Researcher: The target is a bacterial HicA family toxin, from a type II toxin-antitoxin system. Its sequence is: MPKAVEMWLWLEFLKAQGLVYIRTHASHDIYDRPDNSLLRNITVRPNKDDEVPMTHMKTSLQTLGLQMKDFTEWQKQRGKGNKKKKVVQPEKKATDSE

The starting binder is an antibody Fv: VH: QVQLQESGPGLVAPSQSLSITCTVSGFSLTDYQMNWVRQPPGKGLEWLGMIKEGGRTSYNSALKSRLSISKDNSKSQVFLKMNSLHTDDTARYYCARQDDLTMAYWGQGTTLTVSS VL: DIVLTQSPASLSASVGETVTITCRASGNINKNLAWYQQKQGKSPQLLVYSASSLADGVPSRFSGSGSGTQYSLKINSLQPEDFGSYYCQHTLRGPATFGGGTKLEIK

Modelled complex:
Amino acid sequence: MPKAVEMWLWLEFLKAQGLVYIRTHASHDIYDRPDNSLLRNITVRPNKDDEVPMTHMKTSLQTLGLQMKDFTEWQKQRGKGNKKKKVVQPEKKATDSE
Amino acid sequence: QVQLQESGPGLVAPSQSLSITCTVSGFSLTDYQMNWVRQPPGKGLEWLGMIKEGGRTSYNSALKSRLSISKDNSKSQVFLKMNSLHTDDTARYYCARQDDLTMAYWGQGTTLTVSS
Amino acid sequence: DIVLTQSPASLSASVGETVTITCRASGNINKNLAWYQQKQGKSPQLLVYSASSLADGVPSRFSGSGSGTQYSLKINSLQPEDFGSYYCQHTLRGPATFGGGTKLEIK
Repeated sequence: MPKAVEMWLWLEFLKAQGLVYIRTHASHDIYDRPDNSLLRNITVRPNKDDEVPMTHMKTSLQTLGLQMKDFTEWQKQRGKGNKKKKVVQPEKKATDSE
Repeated sequence: QVQLQESGPGLVAPSQSLSITCTVSGFSLTDYQMNWVRQPPGKGLEWLGMIKEGGRTSYNSALKSRLSISKDNSKSQVFLKMNSLHTDDTARYYCARQDDLTMAYWGQGTTLTVSS
Repeated sequence: DIVLTQSPASLSASVGETVTITCRASGNINKNLAWYQQKQGKSPQLLVYSASSLADGVPSRFSGSGSGTQYSLKINSLQPEDFGSYYCQHTLRGPATFGGGTKLEIK
């Protein structure tokens, strides 16, 4: 596990899986598929620099019907198509301050 | 602790509408999603639909045109409405709280008989 | 929609026997499968989640297994209280359909 996953990268993955923002509740953003087909909504903390807990990633991947390998393969393919220096470790919301 | 109790009319004529209430305690409907499941006599379980914490719903595709699920978070109640009843809708109707991806808490169910 | 096919539809067995019930999914559900037990006249009770994890209070004579499209519930050394109906349910996405059920009867 070379690096902890930050919330902004995780959110990019969720959007790539077709999830959309539904609403904010109790300081979390709630995501679902447009057709409301997730059996459980996926929550995302609004602070994009926060690290995503491994247990939250695994639980969310299970909700999507995916495994950790699907995330890591997506991340690998993302790097080939667009080599961003900050993909692995943005320091803060520094994606805009590069 | 967690309790769920269904209540409904018991007997309804064909073509009429059904309204069943699930009253819950021990948890908040803003934190959990709820499912409705029915079971015709001597037959298997049939998932009817669900209502998520925020109020969005999804339904069994074969029954979607006749079903409506709603809730009142402040009264701790979830409602199942079904229109245009047939005798085939005779069943025991359950509400269940979803924990993660499974239904760990079920009410005792309420029986609906659709008969003239 | 994912279709679940349970087999057998019914099964007769004696106390002390070991039985296996199967559930086949129409597509890969990646271990997103639950098993429920329903004794006659009672509400369903969760037995197994995530294909192989036992719910709290479930005796260790129950075990779930499988991956992909093929799943099984095994009951070792049947007890009188194990007779009833068993249902699989996929937990992949809505609609979360049930299998047709397996009725386990005393021989």

Where does it sit on the toxin?

Modeller: The site centres on the target loop from Asn36 to Asn41, along with strand residues such as Ile22 and Asp32 and the helical Gln62. Numbering runs sequentially along each chain, without an antibody scheme. All structures and binding outcomes here are predictions, with no measurements behind them.

Researcher: At each step, the baseline is the best design so far. What's the verdict on heavy-chain S58R with light-chain T91V?

Modeller: Unfavourable, with far weaker predicted binding. Ser58 in CDR-H2 only grazes target Asn36, as Thr91 in CDR-L3 does target Leu39. The variant has no reliable pose, so contacts can't explain the loss or assign it to either edit.

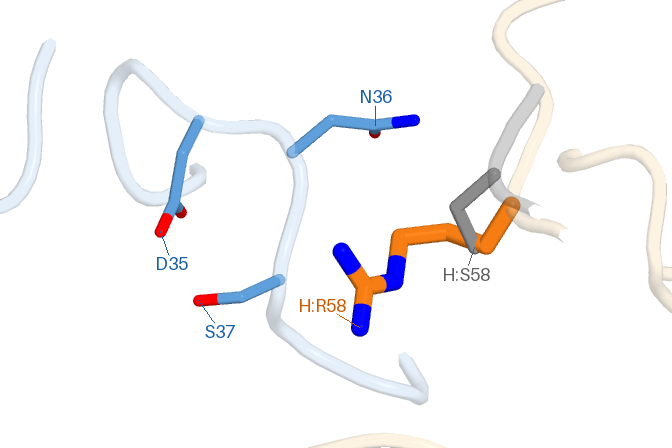
Heavy-chain S58R, with the old side chain gray, the new one orange, and target Asp35, Asn36 and Ser37 blue. These views use one predicted model apiece and draw its polar contacts as dashes; a bond that most other predictions lack is treated as absent in the text.

Researcher: Would heavy-chain R56L with light-chain G94Y outcompete the baseline?

Modeller: Plausibly not; the predictions look evenly matched. Arg56 in CDR-H2 rests against target Ile22 and Asn36, forms a salt bridge with Asp32 and hydrogen-bonds to the Pro34 backbone. Leucine keeps only the Asn36 packing. In CDR-L3, Tyr94 retains glycine's backbone bond to target Ser37 and adds packing along Ser37, Leu38 and Leu39. Gains and losses may cancel.

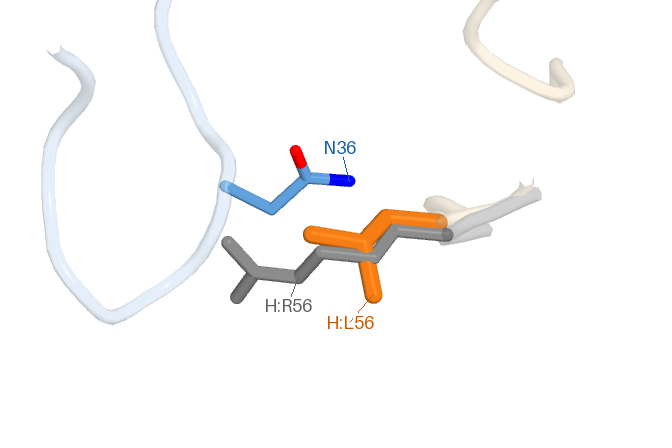
Heavy-chain R56L beside target Asn36, with the old binder overlaid on the new pose.

Researcher: Is the heavy-chain R56I variant a stronger binder than the baseline?

Modeller: No, it's predicted to be weaker. Isoleucine also keeps only the packing on target Asn36, but now heavy-chain Lys52 and Thr57 lose hydrogen bonds to that residue too. Branching close to the backbone may unsettle these neighbours.

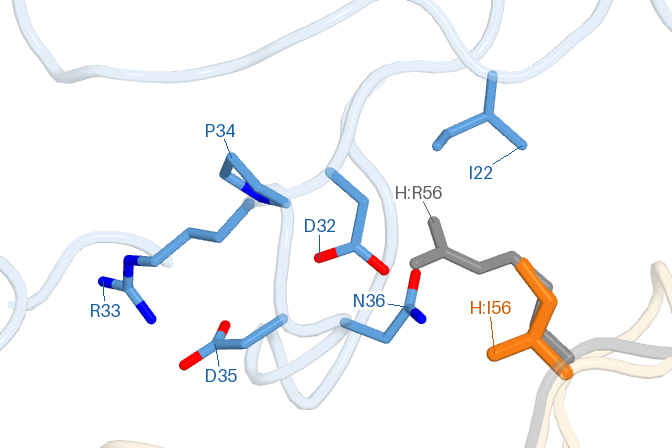
Heavy-chain R56I with target Ile22, Asp32, Pro34 and Asn36.

Researcher: Following heavy-chain E53D, how does the binder compare with the baseline?

Modeller: It's predicted to bind comparably. Glu53 in CDR-H2 skims target Arg23 and Asn41, whereas the shorter aspartate forms a salt bridge with Arg23. That brings no evident advantage, so the edit isn't kept.

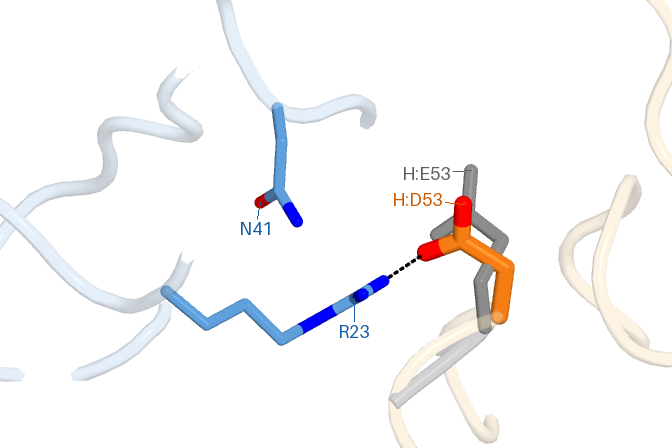
Heavy-chain E53D near target Arg23 and Asn41, with the old binder overlaid on the new pose.

Researcher: What's the verdict on heavy-chain K52W with light-chain R93E?

Modeller: Unfavourable: computed binding is far weaker. Lys52 in CDR-H2 pairs with target Asp32 and hydrogen-bonds to Asn36, Asn41 and the Leu38 backbone. Arg93 in CDR-L3 merely brushes target Arg33, Ser37 and Leu39. Bulky, uncharged tryptophan seems unlikely to replace lysine's network, but no dependable pose emerges, and the light-chain charge reversal could contribute.

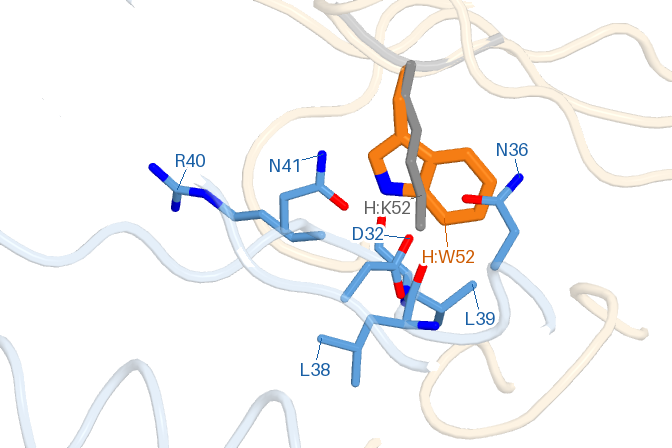
Heavy-chain K52W, laid onto the earlier design's pose, with target Asp32, Asn36, Leu38 and Asn41.

Researcher: Would heavy-chain R56V outcompete the baseline?

Modeller: No, it's expected to lose. Valine touches target Asn36 but gives up Ile22, Asp32 and Pro34, and heavy-chain Lys52 and Thr57 again lose hydrogen bonds to Asn36. Since valine branches like isoleucine, the same disturbance may be responsible.

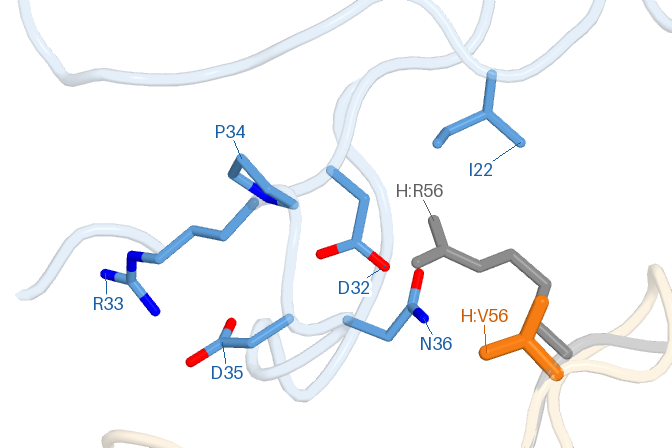
Heavy-chain R56V with target Ile22, Asp32, Pro34 and Asn36.

Researcher: Does heavy-chain L101V make a stronger binder?

Modeller: No, a weaker one in the predictions. Leu101 in CDR-H3 lies against target Leu39, Arg40 and Gln62, spanning loop and helix. Valine keeps the loop contacts but loses Gln62, which suggests it is too short.

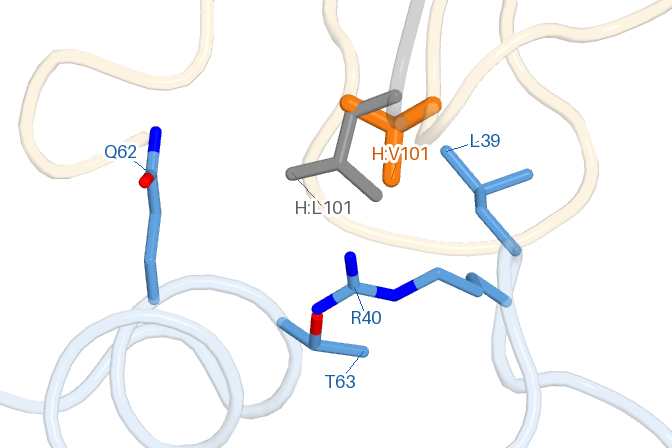
Heavy-chain L101V among target Leu39, Arg40, Gln62 and Thr63.

Researcher: How does binding compare after heavy-chain D100I?

Modeller: It's modelled as about the same. Asp100 in CDR-H3 forms a salt bridge with target Arg40, while isoleucine packs against Arg40 and Thr59. Heavy-chain Gln33 trades its bond to the target Leu39 backbone for packing on Arg40, and heavy-chain Glu53 replaces Lys52 in bonding to target Asn41. The Arg40 salt bridge appears replaceable.

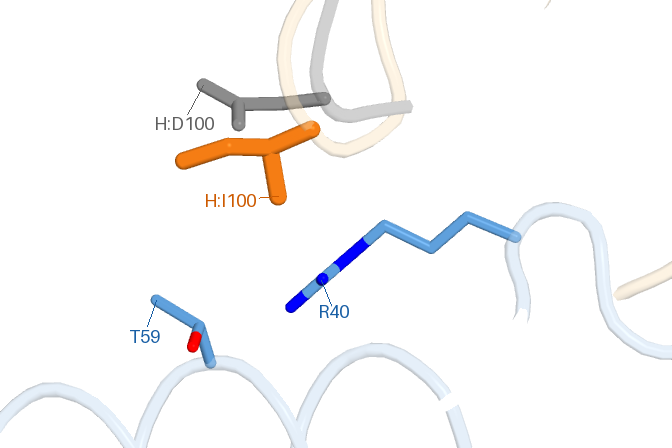
Heavy-chain D100I beside target Arg40 and Thr59.

Researcher: What's the verdict on light-chain L92Y?

Modeller: Unfavourable, with weaker predicted binding. Leu92 in CDR-L3 has only glancing contact with target Leu39, Thr63 and Gly65. The larger tyrosine settles against Gly65, so the contacts don't explain the decline.

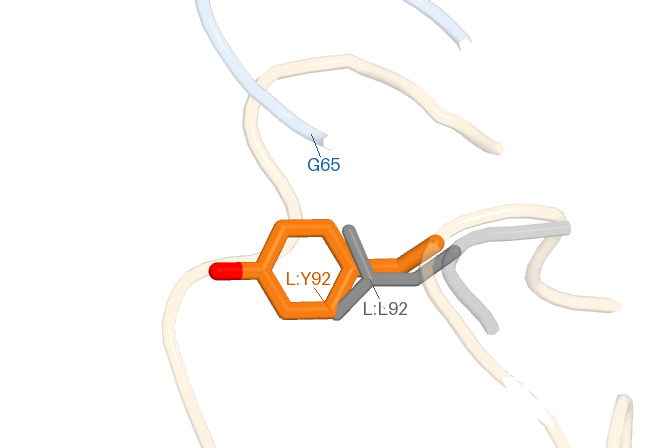
Light-chain L92Y beside target Gly65.

Researcher: Would heavy-chain R56H with light-chain N32L outcompete the baseline?

Modeller: No, the prediction is that it would lose. His56 keeps packing on target Ile22 and Asn36 but lacks arginine's bonds to Asp32 and Pro34, and heavy-chain Lys52 and Thr57 lose hydrogen bonds to Asn36. In CDR-L1, Leu32 leans on target Gln62, which asparagine hardly reaches. The losses resemble those with isoleucine and valine at heavy-chain 56, though either edit could matter.

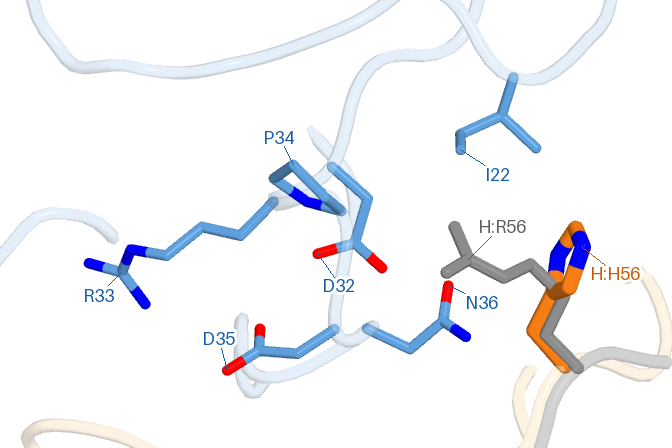
Heavy-chain R56H with target Ile22, Asp32, Pro34 and Asn36.

Researcher: Is the light-chain G94L variant a stronger binder than the baseline?

Modeller: Yes, it's predicted to be stronger, and it becomes the baseline. Leu94 preserves the backbone bond to target Ser37 and adds packing across Ser37, Leu38 and Leu39. Covering that partly hydrophobic stretch, where glycine offers no side chain, probably helps.

The heavy chain adjusts too. Its Gln33 gains contact with target Arg40, and its Glu53 bonds to target Arg23 and Asn41. Meanwhile its Met50, Lys52 and Arg56 lose their links to target Leu39, Asn41 and Asp32, respectively.

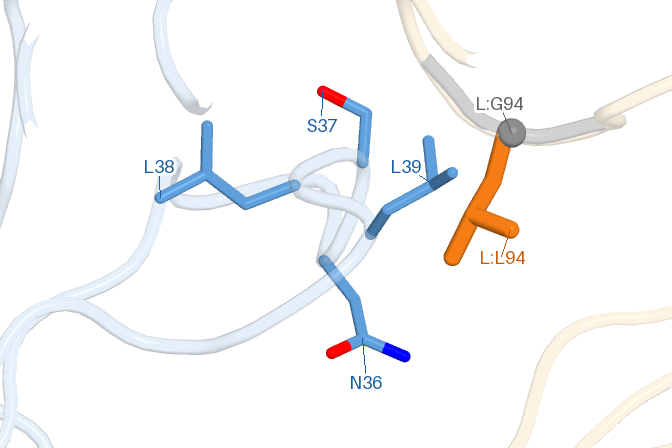
Light-chain G94L along target Asn36 to Leu39, with the old binder overlaid on the new pose.

Researcher: Following heavy-chain R56L and D100E, how does the binder compare with this baseline?

Modeller: It's expected to bind comparably. Leu56 keeps target Asn36 but drops Ile22 and Pro34, while Glu100 preserves the salt bridge to target Arg40. Heavy-chain Glu53 loses its bonds to target Arg23 and Asn41. Leucine again spares the neighbouring hydrogen bonds to Asn36, which may be why it's tolerated.

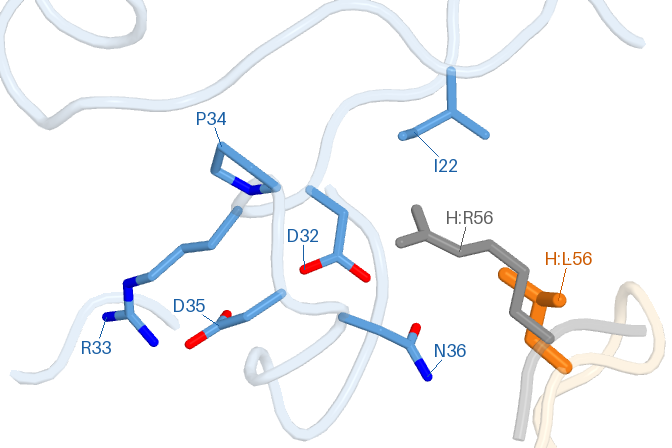
Heavy-chain R56L with target Ile22, Asp32, Pro34 and Asn36.

Researcher: What's the verdict on heavy-chain D31L with D100E?

Modeller: Neutral. Predicted binding is essentially unchanged. Asp31 in CDR-H1 grazes target His25, and leucine finds no lasting partner. Glu100 this time only skims target Arg40 and Thr59, and heavy-chain Lys52 loses its packing on target Asn36. Again the Arg40 salt bridge looks dispensable.

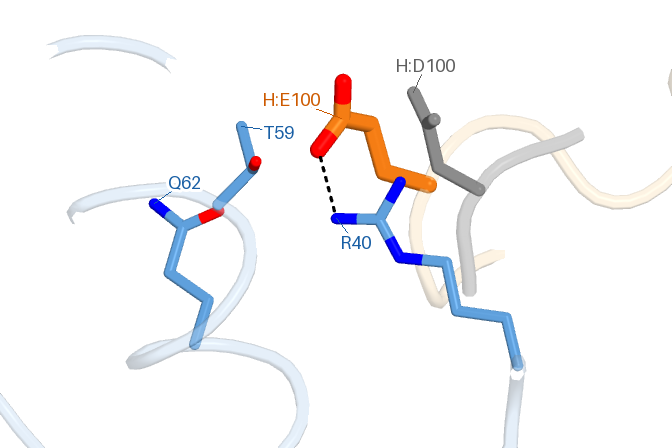
Heavy-chain D100E near target Arg40, Thr59 and Gln62.

Researcher: Would heavy-chain D31S with S58T outcompete the baseline?

Modeller: Plausibly not; they're modelled as about equal. Ser31 loses the faint contact with target His25. Thr58 hydrogen-bonds to the backbone and side chain of target Asn36, which serine only brushes, yet the pair brings no net gain.

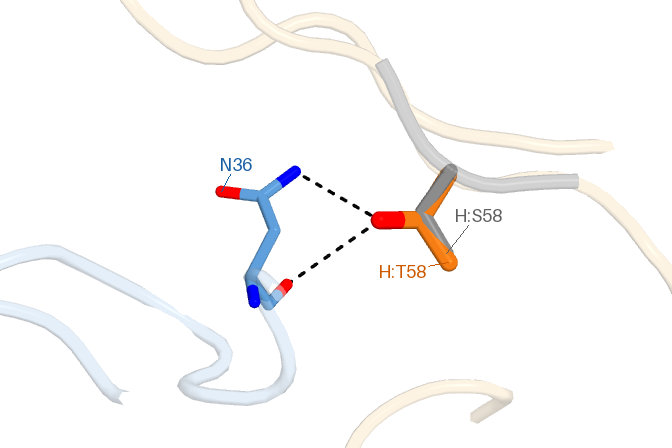
Heavy-chain S58T beside target Asn36.

Researcher: Do heavy-chain D31N and L101M with light-chain L94D give a stronger binder?

Modeller: No, a far weaker one by prediction, with no trustworthy pose. In the baseline, heavy-chain Asp31 is peripheral, but Leu101 contacts target Leu39, Arg40, Gln62 and Thr63, and light-chain Leu94 covers target Ser37 to Leu39. Putting a charge beside the target's leucines could be costly, although this step can't separate the edits.

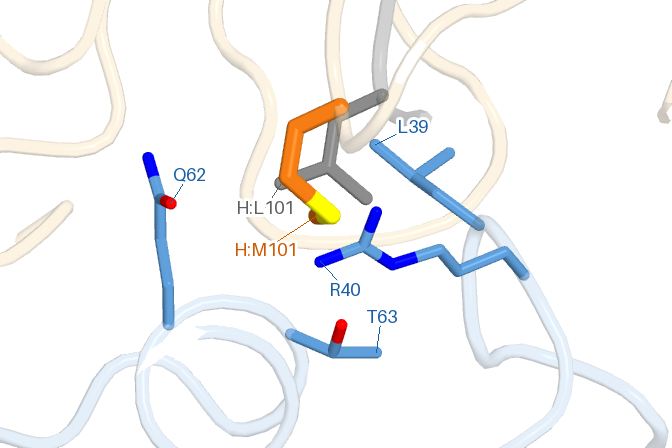
Heavy-chain L101M with target Leu39, Arg40, Gln62 and Thr63.

Researcher: Following heavy-chain E53D and D100G, how does binding compare?

Modeller: It's predicted to be better, and both edits join the baseline. Glu53's bonds to target Arg23 and Asn41 fade to slight contact with aspartate, and Gly100 gives up the salt bridge to target Arg40. Heavy-chain Met50 regains target Leu39, while heavy-chain Lys52 loses packing on target Asn36. These changes are mostly losses and don't readily explain the improvement.

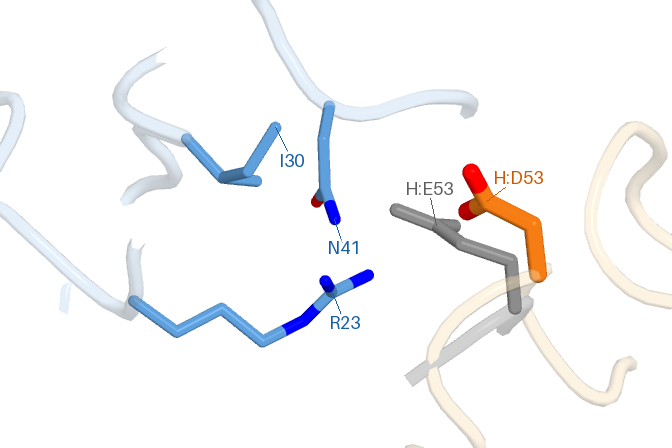
Heavy-chain E53D near target Arg23, Ile30 and Asn41.

Researcher: What's the verdict on heavy-chain R56W?

Modeller: Unfavourable, with weaker computed binding. Arginine here lies against target Ile22 and Asn36, whereas tryptophan lies against Ile22 and Arg23. Leaving Asn36 may be the cost, consistent with the other setbacks at this position.

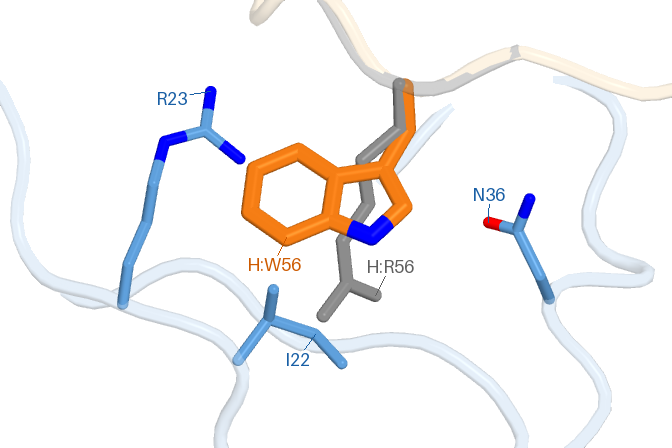
Heavy-chain R56W with target Ile22, Arg23 and Asn36, the old binder overlaid on the new pose.

Researcher: Would heavy-chain Q33M with light-chain N30V and S50T outcompete the baseline?

Modeller: Yes, it's predicted to, and all three are kept. In CDR-H1, Met33 adds target Leu39 to glutamine's Arg40 contact. In CDR-L1, Val30 replaces asparagine's bond to the target Gly65 backbone with packing on Gly65 and Gln67, and its own backbone bonds to Gln62. In CDR-L2, Thr50 presses on target Gln62, which serine scarcely meets.

Heavy-chain Asp53 now bonds to target Arg23 and Asn41, and heavy-chain Lys52 recovers its packing on target Asn36. Heavy-chain Met50 and Leu101 lose target Leu39, and Leu101 also loses Gln62. The new, less polar side chains may be taking over those surfaces, but no single edit can be credited.

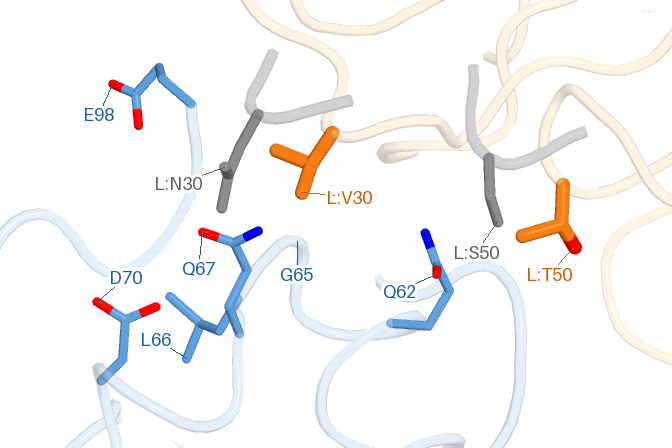
Light-chain N30V and S50T with target Gln62, Gly65, Leu66 and Gln67.

Researcher: Which design is best overall?

Modeller: That one, carrying heavy-chain Q33M, E53D and D100G and light-chain N30V, S50T and G94L. It's predicted to bind far better than the start, with a confidently modelled interface. Its sequence is: VH: QVQLQESGPGLVAPSQSLSITCTVSGFSLTDYMMNWVRQPPGKGLEWLGMIKDGGRTSYNSALKSRLSISKDNSKSQVFLKMNSLHTDDTARYYCARQDGLTMAYWGQGTTLTVSS VL: DIVLTQSPASLSASVGETVTITCRASGNIVKNLAWYQQKQGKSPQLLVYTASSLADGVPSRFSGSGSGTQYSLKINSLQPEDFGSYYCQHTLRLPATFGGGTKLEIK

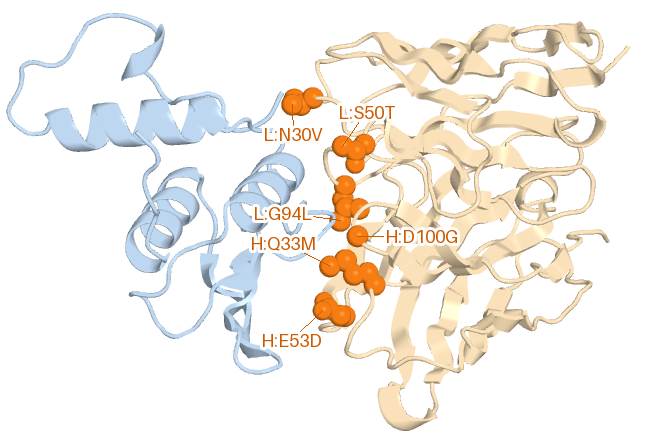
The final complex, with the target pale blue, the binder pale orange and side chains that differ from the start as orange spheres.

Researcher: So what does this target want from a binder?

Modeller: The predictions favour a polar grip around target Asn36 and hydrophobic cover around target Leu39. On the heavy chain, Lys52 supplies a positive charge for target Asp32 and joins Arg56 and the Thr57 backbone in holding Asn36, while Gln98 bonds to the target Leu39 backbone. The cover comes from heavy-chain Met33 and light-chain Thr91, Leu94 and Ala96. Leucine at light-chain 94 is the only improvement traced to a single edit.

Around that core, they favour heavy-chain Leu101 against target Arg40, and light-chain Val30, Asn32 and Thr50 around target Gln62. Acidic heavy-chain Asp53 complements target Arg23, though a salt bridge alone promises little, and heavy-chain 100 needs no charge.

They argue against isoleucine, valine or tryptophan at heavy-chain 56, valine at heavy-chain 101 and tyrosine at light-chain 92. The largest predicted losses come from combined edits that put bulk or new charge beside the target's Asn36 to Leu39 stretch, so those deserve the most caution.